Q: The target is a transcriptional regulator of the PadR family.

Target sequence: MADDLLQGTLDLLVLKVLALGPLHGYGIAQRIRQVSKEVLQVQQGSLYPALHRLEKRGWLTASWEESETGRPAKFYKLSAKGRKQLAEEEKTWARMSAAIALILQSAE

Starting minibinder sequence: SSSERREFEESIREAVRFVAARIRRREKRGLPLTDEAIEDLESILRVVAAQHPQFSAEEIKRIMRQAILEALAQ

In silico complex, binder last:
């Protein structure tokens, strides 16, 4: 059974990995898989529309640059707006995950 | 919509501008378009198609060709 990411969760993960520095789309997908120890699978069909959406909101900026392989790649960077949004999303996630944990602990 | 098309076309032009300097240097030296340049353009096509699934690969290629010719014509 494949694990699907909700749109809001994917957006948060993208913002988070870009807080460490610019990455191209393949690099973002790899970082999510690597940090999650392969638990989270990021599909190309979900990732690139998410990157485009976040760029339109002004939370990412993008430019074409040469990648480590010498090929053109579109690199994404967290904007100042994006940094503020990441902080808000992390607070929301912390509250939601704590609430869920309380419910799971209370359920027999 | 007309704003989606403008974003789409500008996305392609930005990508082509990045590659255009490499193509222009090879042209000034009389060197042909190489497999590396073709692979670079295919990489652009793949990324743009993934970001704009509502537009066909043929539309992307047509706009890329136009942008390349404009960039090289000066």
């Amino acid at each position: 059974m494949a694990d699907d990411l909700l749109q809001g969760t994917l957006d948060l993960l993208v913002l988070k990995v870009l807080a460490l520095g610019p990455l191209h789309g393949y690099g973002i997908a790899q970082r999510i898989r690597q940090v999650s120890k392969e638990v989270l699978q990021v599909q190309q069909g979900s990732l690139y529309p998410a990157l485009h959406r976040l760029e339109k909101r002004g939370w990412l900026t993008a430019s074409w640059e040469e990648s480590e392989t010498g090929r053109p790649a579109k690199f994404y960077k967290l904007s100042a707006k994006g940094r503020k949004q990441l902080a808000e999303e992390e607070k929301t996630w912390a509250r939601m995950s704590a609430a869920i944990a309380l419910i799971l602990q209370s359920a027999e | 919509s007309s704003s989606e098309r403008r974003e789409f076309e500008e996305s392609i032009r930005e990508a082509v501008r990045f590659v255009a300097a490499r193509i222009r240097r090879r042209e000034k030296r009389g060197l042909p378009l190489t497999d590396e340049a073709i692979e670079d353009l295919e990489s652009i096509l793949r990324v743009v198609a993934a970001q704009h699934p509502q537009f066909s690969a043929e539309e992307i290629k047509r706009i890329m060709r136009q942008a390349i010719l404009e960039a090289l014509a000066q």

A: All structures and binding effects here are inferred by computation, not observed in experiments.

Q: Does Val47Ala, in the binder's second helix, increase binding, decrease it or leave it unchanged?

A: Predicted binding decreases. Neither the starting design nor this variant has a reliable pose, so contacts cannot explain the difference. The starting design remains the current lead.

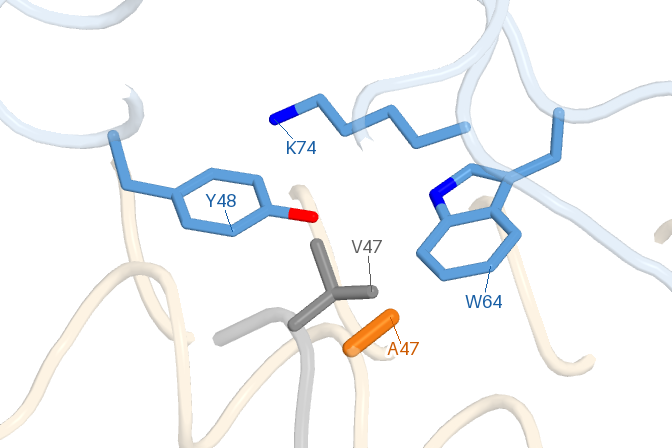
Val47Ala near target Tyr48, Trp64 and Lys74, with the old side chain gray, the new one orange and target residues blue. In every panel, a dashed line is a polar contact in that particular model; a bond that most other predictions lack is treated as absent in the text.

Q: Does Ser11Asp, in the binder's first helix, favour binding or disfavour it?

A: It is predicted to favour it. With serine, the binder's placement is uncertain. Aspartate hydrogen-bonds to target Trp64, and packs against and forms a salt bridge with target Lys74. Its negative charge probably helps anchor the helix against these strand residues. This variant becomes the current lead.

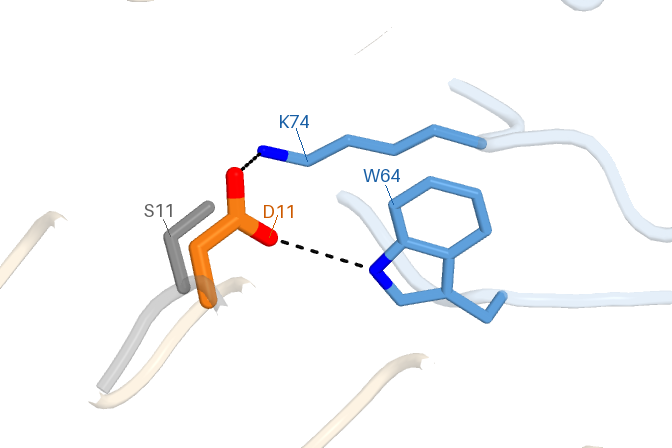
Ser11Asp with target Trp64 and Lys74.

Q: Is binding worse or better with Val47Ile in the binder?

A: Neither; it is predicted to be about the same. Valine and isoleucine both rest against target Trp64, and the extra carbon brings no evident benefit here. The current lead keeps valine.

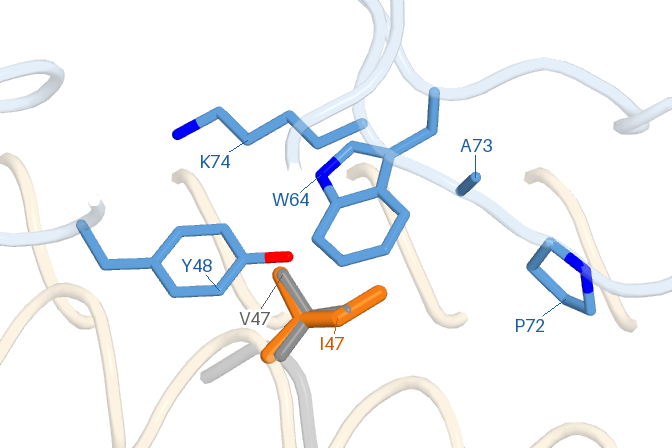
Val47Ile with target Tyr48, Trp64, Pro72, Ala73 and Lys74.

Q: How would you classify the effect of Ala15Phe, in the binder's first helix?

A: As a large decrease in predicted binding. Alanine lies against target Trp64, whereas the phenylalanine variant has no dependable pose. A space that suits a methyl group is probably too tight for a ring. Alanine stays.

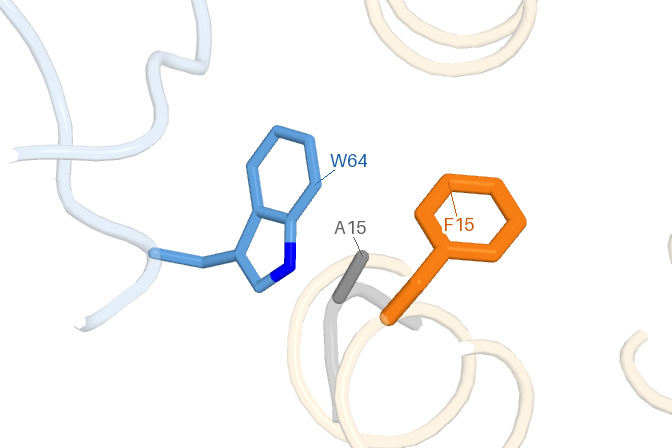
Ala15Phe with target Trp64.

Q: Does the binder mutation Asp11Tyr favour binding?

A: It strongly disfavours it in the prediction. Aspartate hydrogen-bonds to target Trp64 and pairs with Lys74, but with tyrosine the binder cannot be placed reliably. Tyrosine is bulkier and neutral, and its hydroxyl seems a poor substitute for a charged carboxylate. Aspartate is retained.

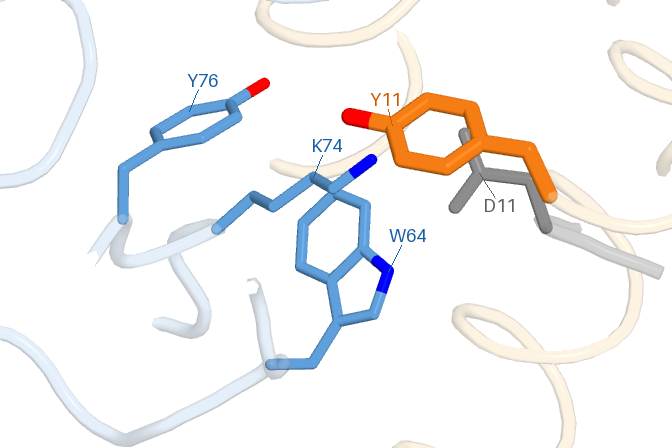
Asp11Tyr with target Trp64, Lys74 and Tyr76.

Q: Is binding better or worse with Asp40Gln, in the binder's second helix?

A: Predicted binding is far worse. Aspartate sits against target Pro72, and glutamine leaves the pose uncertain. That contact alone hardly explains the loss, though removing a negative charge near target Arg71 may matter. The current lead stands.

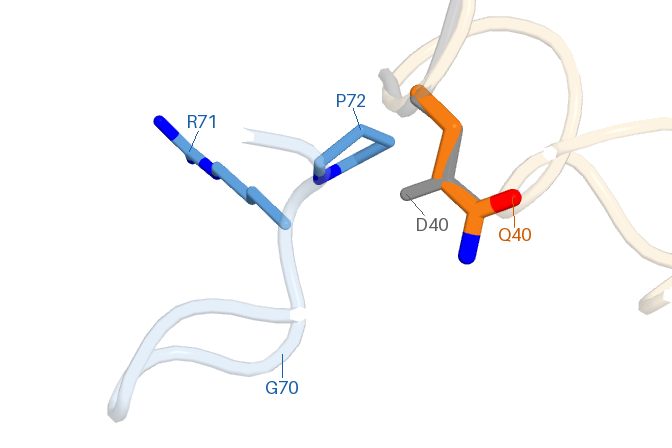
Asp40Gln with target Gly70, Arg71 and Pro72.

Q: Does Phe18Val, in the binder's first helix, raise or lower binding?

A: It raises predicted binding greatly. Valine touches the same target residues as phenylalanine: Trp64, Glu65, Glu66 and Pro72. The contacts change elsewhere. Binder Glu14 now packs against target Ser63 and hydrogen-bonds to the Trp64 backbone, while binder Arg25 gains a salt bridge to target Glu66. Meanwhile, binder Glu39, Ser43 and Val48 lose their packing against target Arg71, Pro72 and Trp64, respectively.

The smaller side chain may let the first helix settle more closely along the target's strand. This variant, carrying Asp11 and Val18, becomes the current lead.

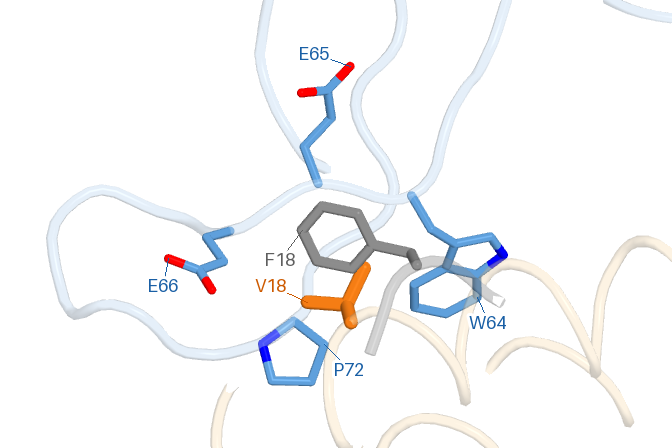
Phe18Val with target Trp64, Glu65, Glu66 and Pro72.

Q: Is binding favoured or disfavoured by Val47Phe in the binder?

A: The prediction is that it is disfavoured. In the current lead, valine touches target Tyr48 and Trp64, and phenylalanine reaches Lys74 and Tyr76 as well. However, binder Gln51 loses its hydrogen bond to target Lys74, and binder Glu39 its salt bridge to target Arg71. The ring seems to gain packing by disturbing polar pairings, so it is not adopted.

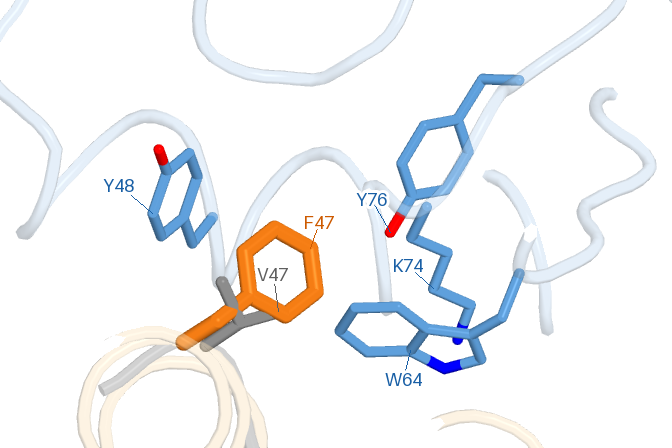
Val47Phe with target Tyr48, Trp64, Lys74 and Tyr76.

Q: Is binding worse or better with Glu39Lys, in the binder's second helix?

A: It is computed to be essentially unchanged. Glutamate's salt bridge to target Arg71 gives way to a backbone hydrogen bond with the same residue, and binder Asp40 stops packing against that arginine. The new bond may offset the losses. The current lead keeps glutamate.

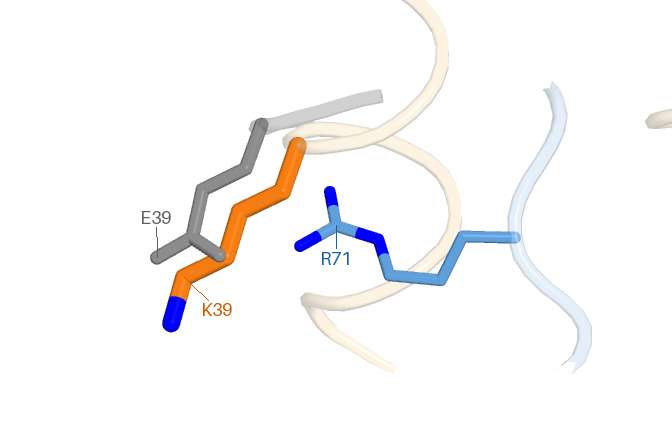
Glu39Lys with target Arg71.

Q: With Val18 now in the binder, how would you classify Ala15Phe?

A: Predicted binding decreases sharply. Alanine's contact with target Trp64 again gives way to an uncertain pose. Shrinking nearby binder residue 18 apparently makes no room for a ring here, and alanine stays.

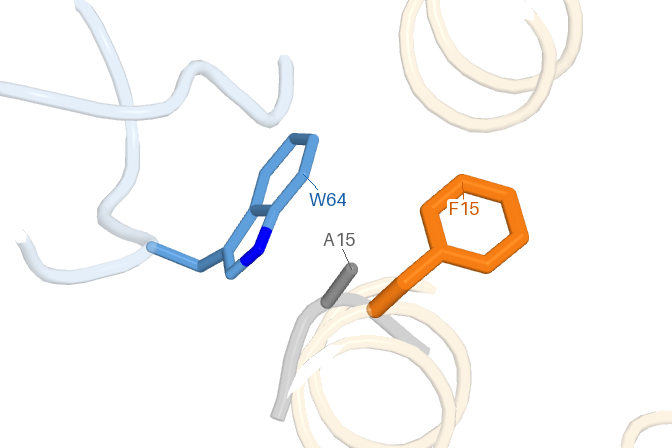
Ala15Phe with target Trp64, the variant laid onto the earlier design's pose.

Q: Does Asp11Met in the binder favour or disfavour binding?

A: It is predicted to disfavour it heavily. Aspartate hydrogen-bonds to target Trp64, including a backbone interaction, and forms a salt bridge with Lys74. Methionine yields no trustworthy pose. Small polar serine, aromatic tyrosine and flexible methionine all lack the negative charge, which suggests that the charge matters. Aspartate remains.

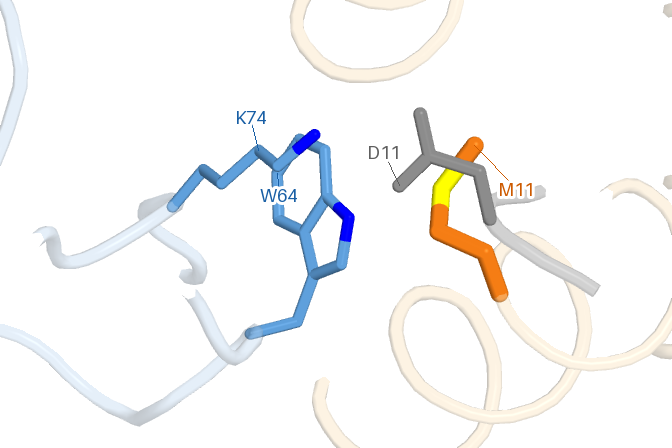
Asp11Met with target Trp64 and Lys74.

Q: Is binding better or worse with Val48Trp, in the binder's second helix?

A: Much worse, according to the prediction. Valine only grazes target Trp64, yet with tryptophan there is no reliable pose. So light a contact explains little; the large ring may crowd the interface or the binder's own helices. Valine is kept.

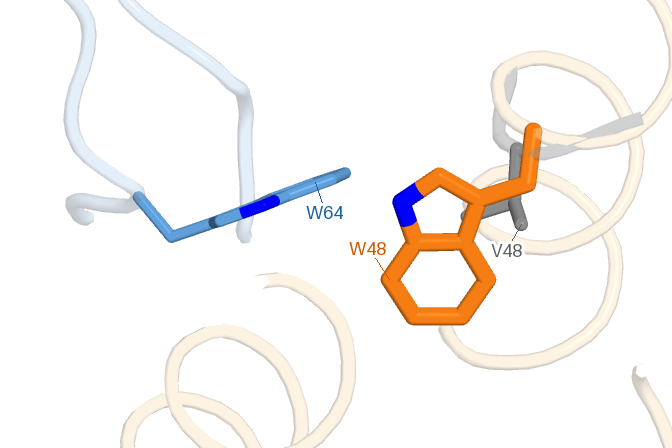
Val48Trp with target Trp64.

Q: On the current lead, with Asp11 and Val18, does Val47Ile increase or decrease binding?

A: Predicted binding increases. Both side chains pack against target Tyr48 and Trp64, so the partners alone do not explain the gain. Isoleucine may fill the space between these rings more fully without phenylalanine's bulk. The same mutation is neutral alongside binder Phe18, so its value seems to depend on how the binder sits. This variant becomes the current lead.

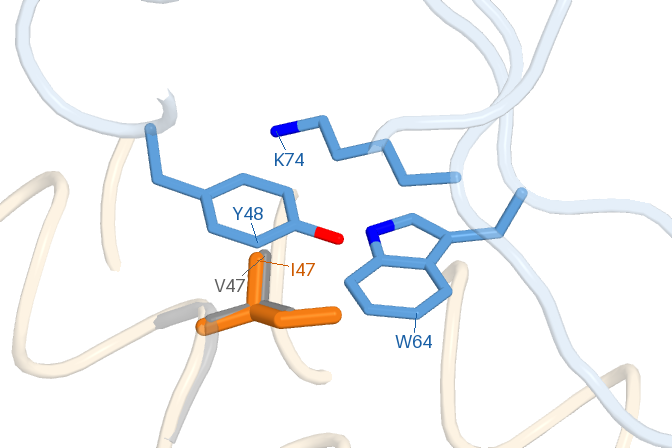
Val47Ile with target Tyr48, Trp64 and Lys74.

Q: Does Ala50Gly, in the binder's second helix, favour binding?

A: It strongly disfavours predicted binding. Alanine and glycine both merely brush target Tyr48 and Pro49. Binder Gln51 gains packing against target Lys74 but loses its hydrogen bond to the Tyr48 backbone, and binder Glu14 and Glu36 stop packing against target Ser63 and Arg71, respectively. Glycine tends to destabilise helices, which could account for such scattered changes. Alanine stays.

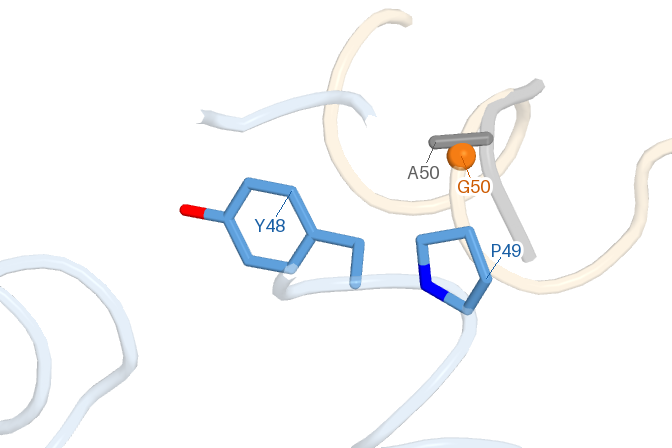
Ala50Gly with target Tyr48 and Pro49.

Q: Is binding worse or better with Ile44Val, in the binder's second helix?

A: It is expected to be worse. Both residues touch target Trp64, but valine is a carbon smaller and probably covers the ring less fully. The current lead keeps isoleucine.

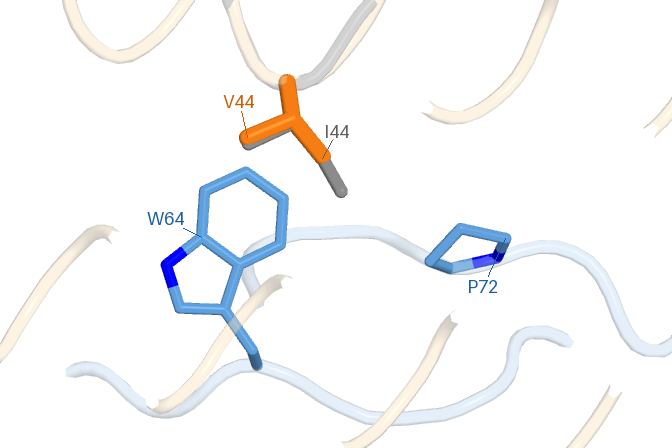
Ile44Val with target Trp64 and Pro72.

Q: With Ile47 in the binder, how would you classify Glu39Lys?

A: As a decrease in predicted binding. Glutamate's salt bridge to target Arg71 is replaced by only a glancing contact, and binder Glu36 loses its packing against that arginine. The backbone hydrogen bond from the earlier lysine variant is absent, which may be why the charge reversal has a cost here. Glutamate is retained.

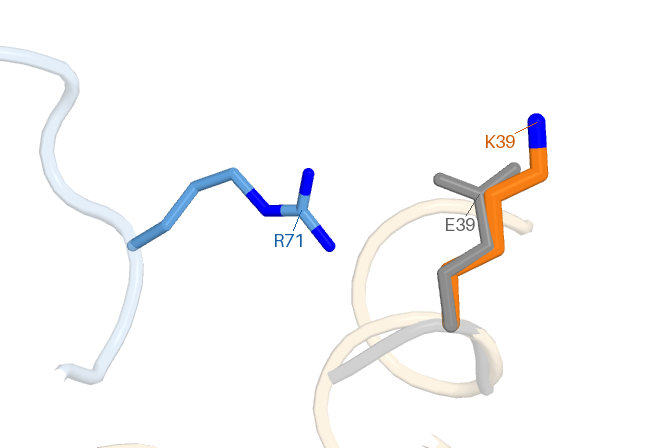
Glu39Lys with target Arg71.

Q: Which design is best overall?

A: The one carrying Ser11Asp, Phe18Val and Val47Ile. Its predicted binding is far better than the starting design's, and its interface is modelled with confidence.

Final sequence: SSSERREFEEDIREAVRVVAARIRRREKRGLPLTDEAIEDLESILRIVAAQHPQFSAEEIKRIMRQAILEALAQ

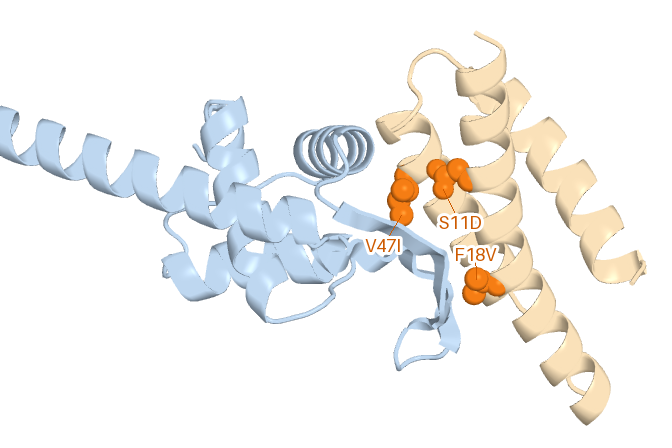
The whole final complex, with the target pale blue, the binder pale orange and side chains that differ from the start as orange spheres.

Q: What does this target want from a binder?

A: The predictions favour a close fit around target Trp64, using modestly sized nonpolar side chains: alanine at binder position 15, valine at 18 and isoleucine at 44 and 47, the last also reaching target Tyr48.

Around that patch, they favour complementary charges. Binder Asp11 pairs with target Lys74 and hydrogen-bonds to Trp64, while binder Asp40 and Glu39 pair with target Arg71, with weaker evidence that Glu39 is needed. Other modelled links are not tested by mutation: binder Glu14 to the target's Trp64 backbone, Arg22 to its Gly70 backbone, Arg25 to its Glu66, and Gln51 to its Tyr48 backbone, Lys74 and Tyr76.

The predictions argue against aromatic rings at binder positions 15, 18, 47 and 48, neutral replacements for Asp11 or Asp40, smaller side chains at 44 or 47, and glycine at 50.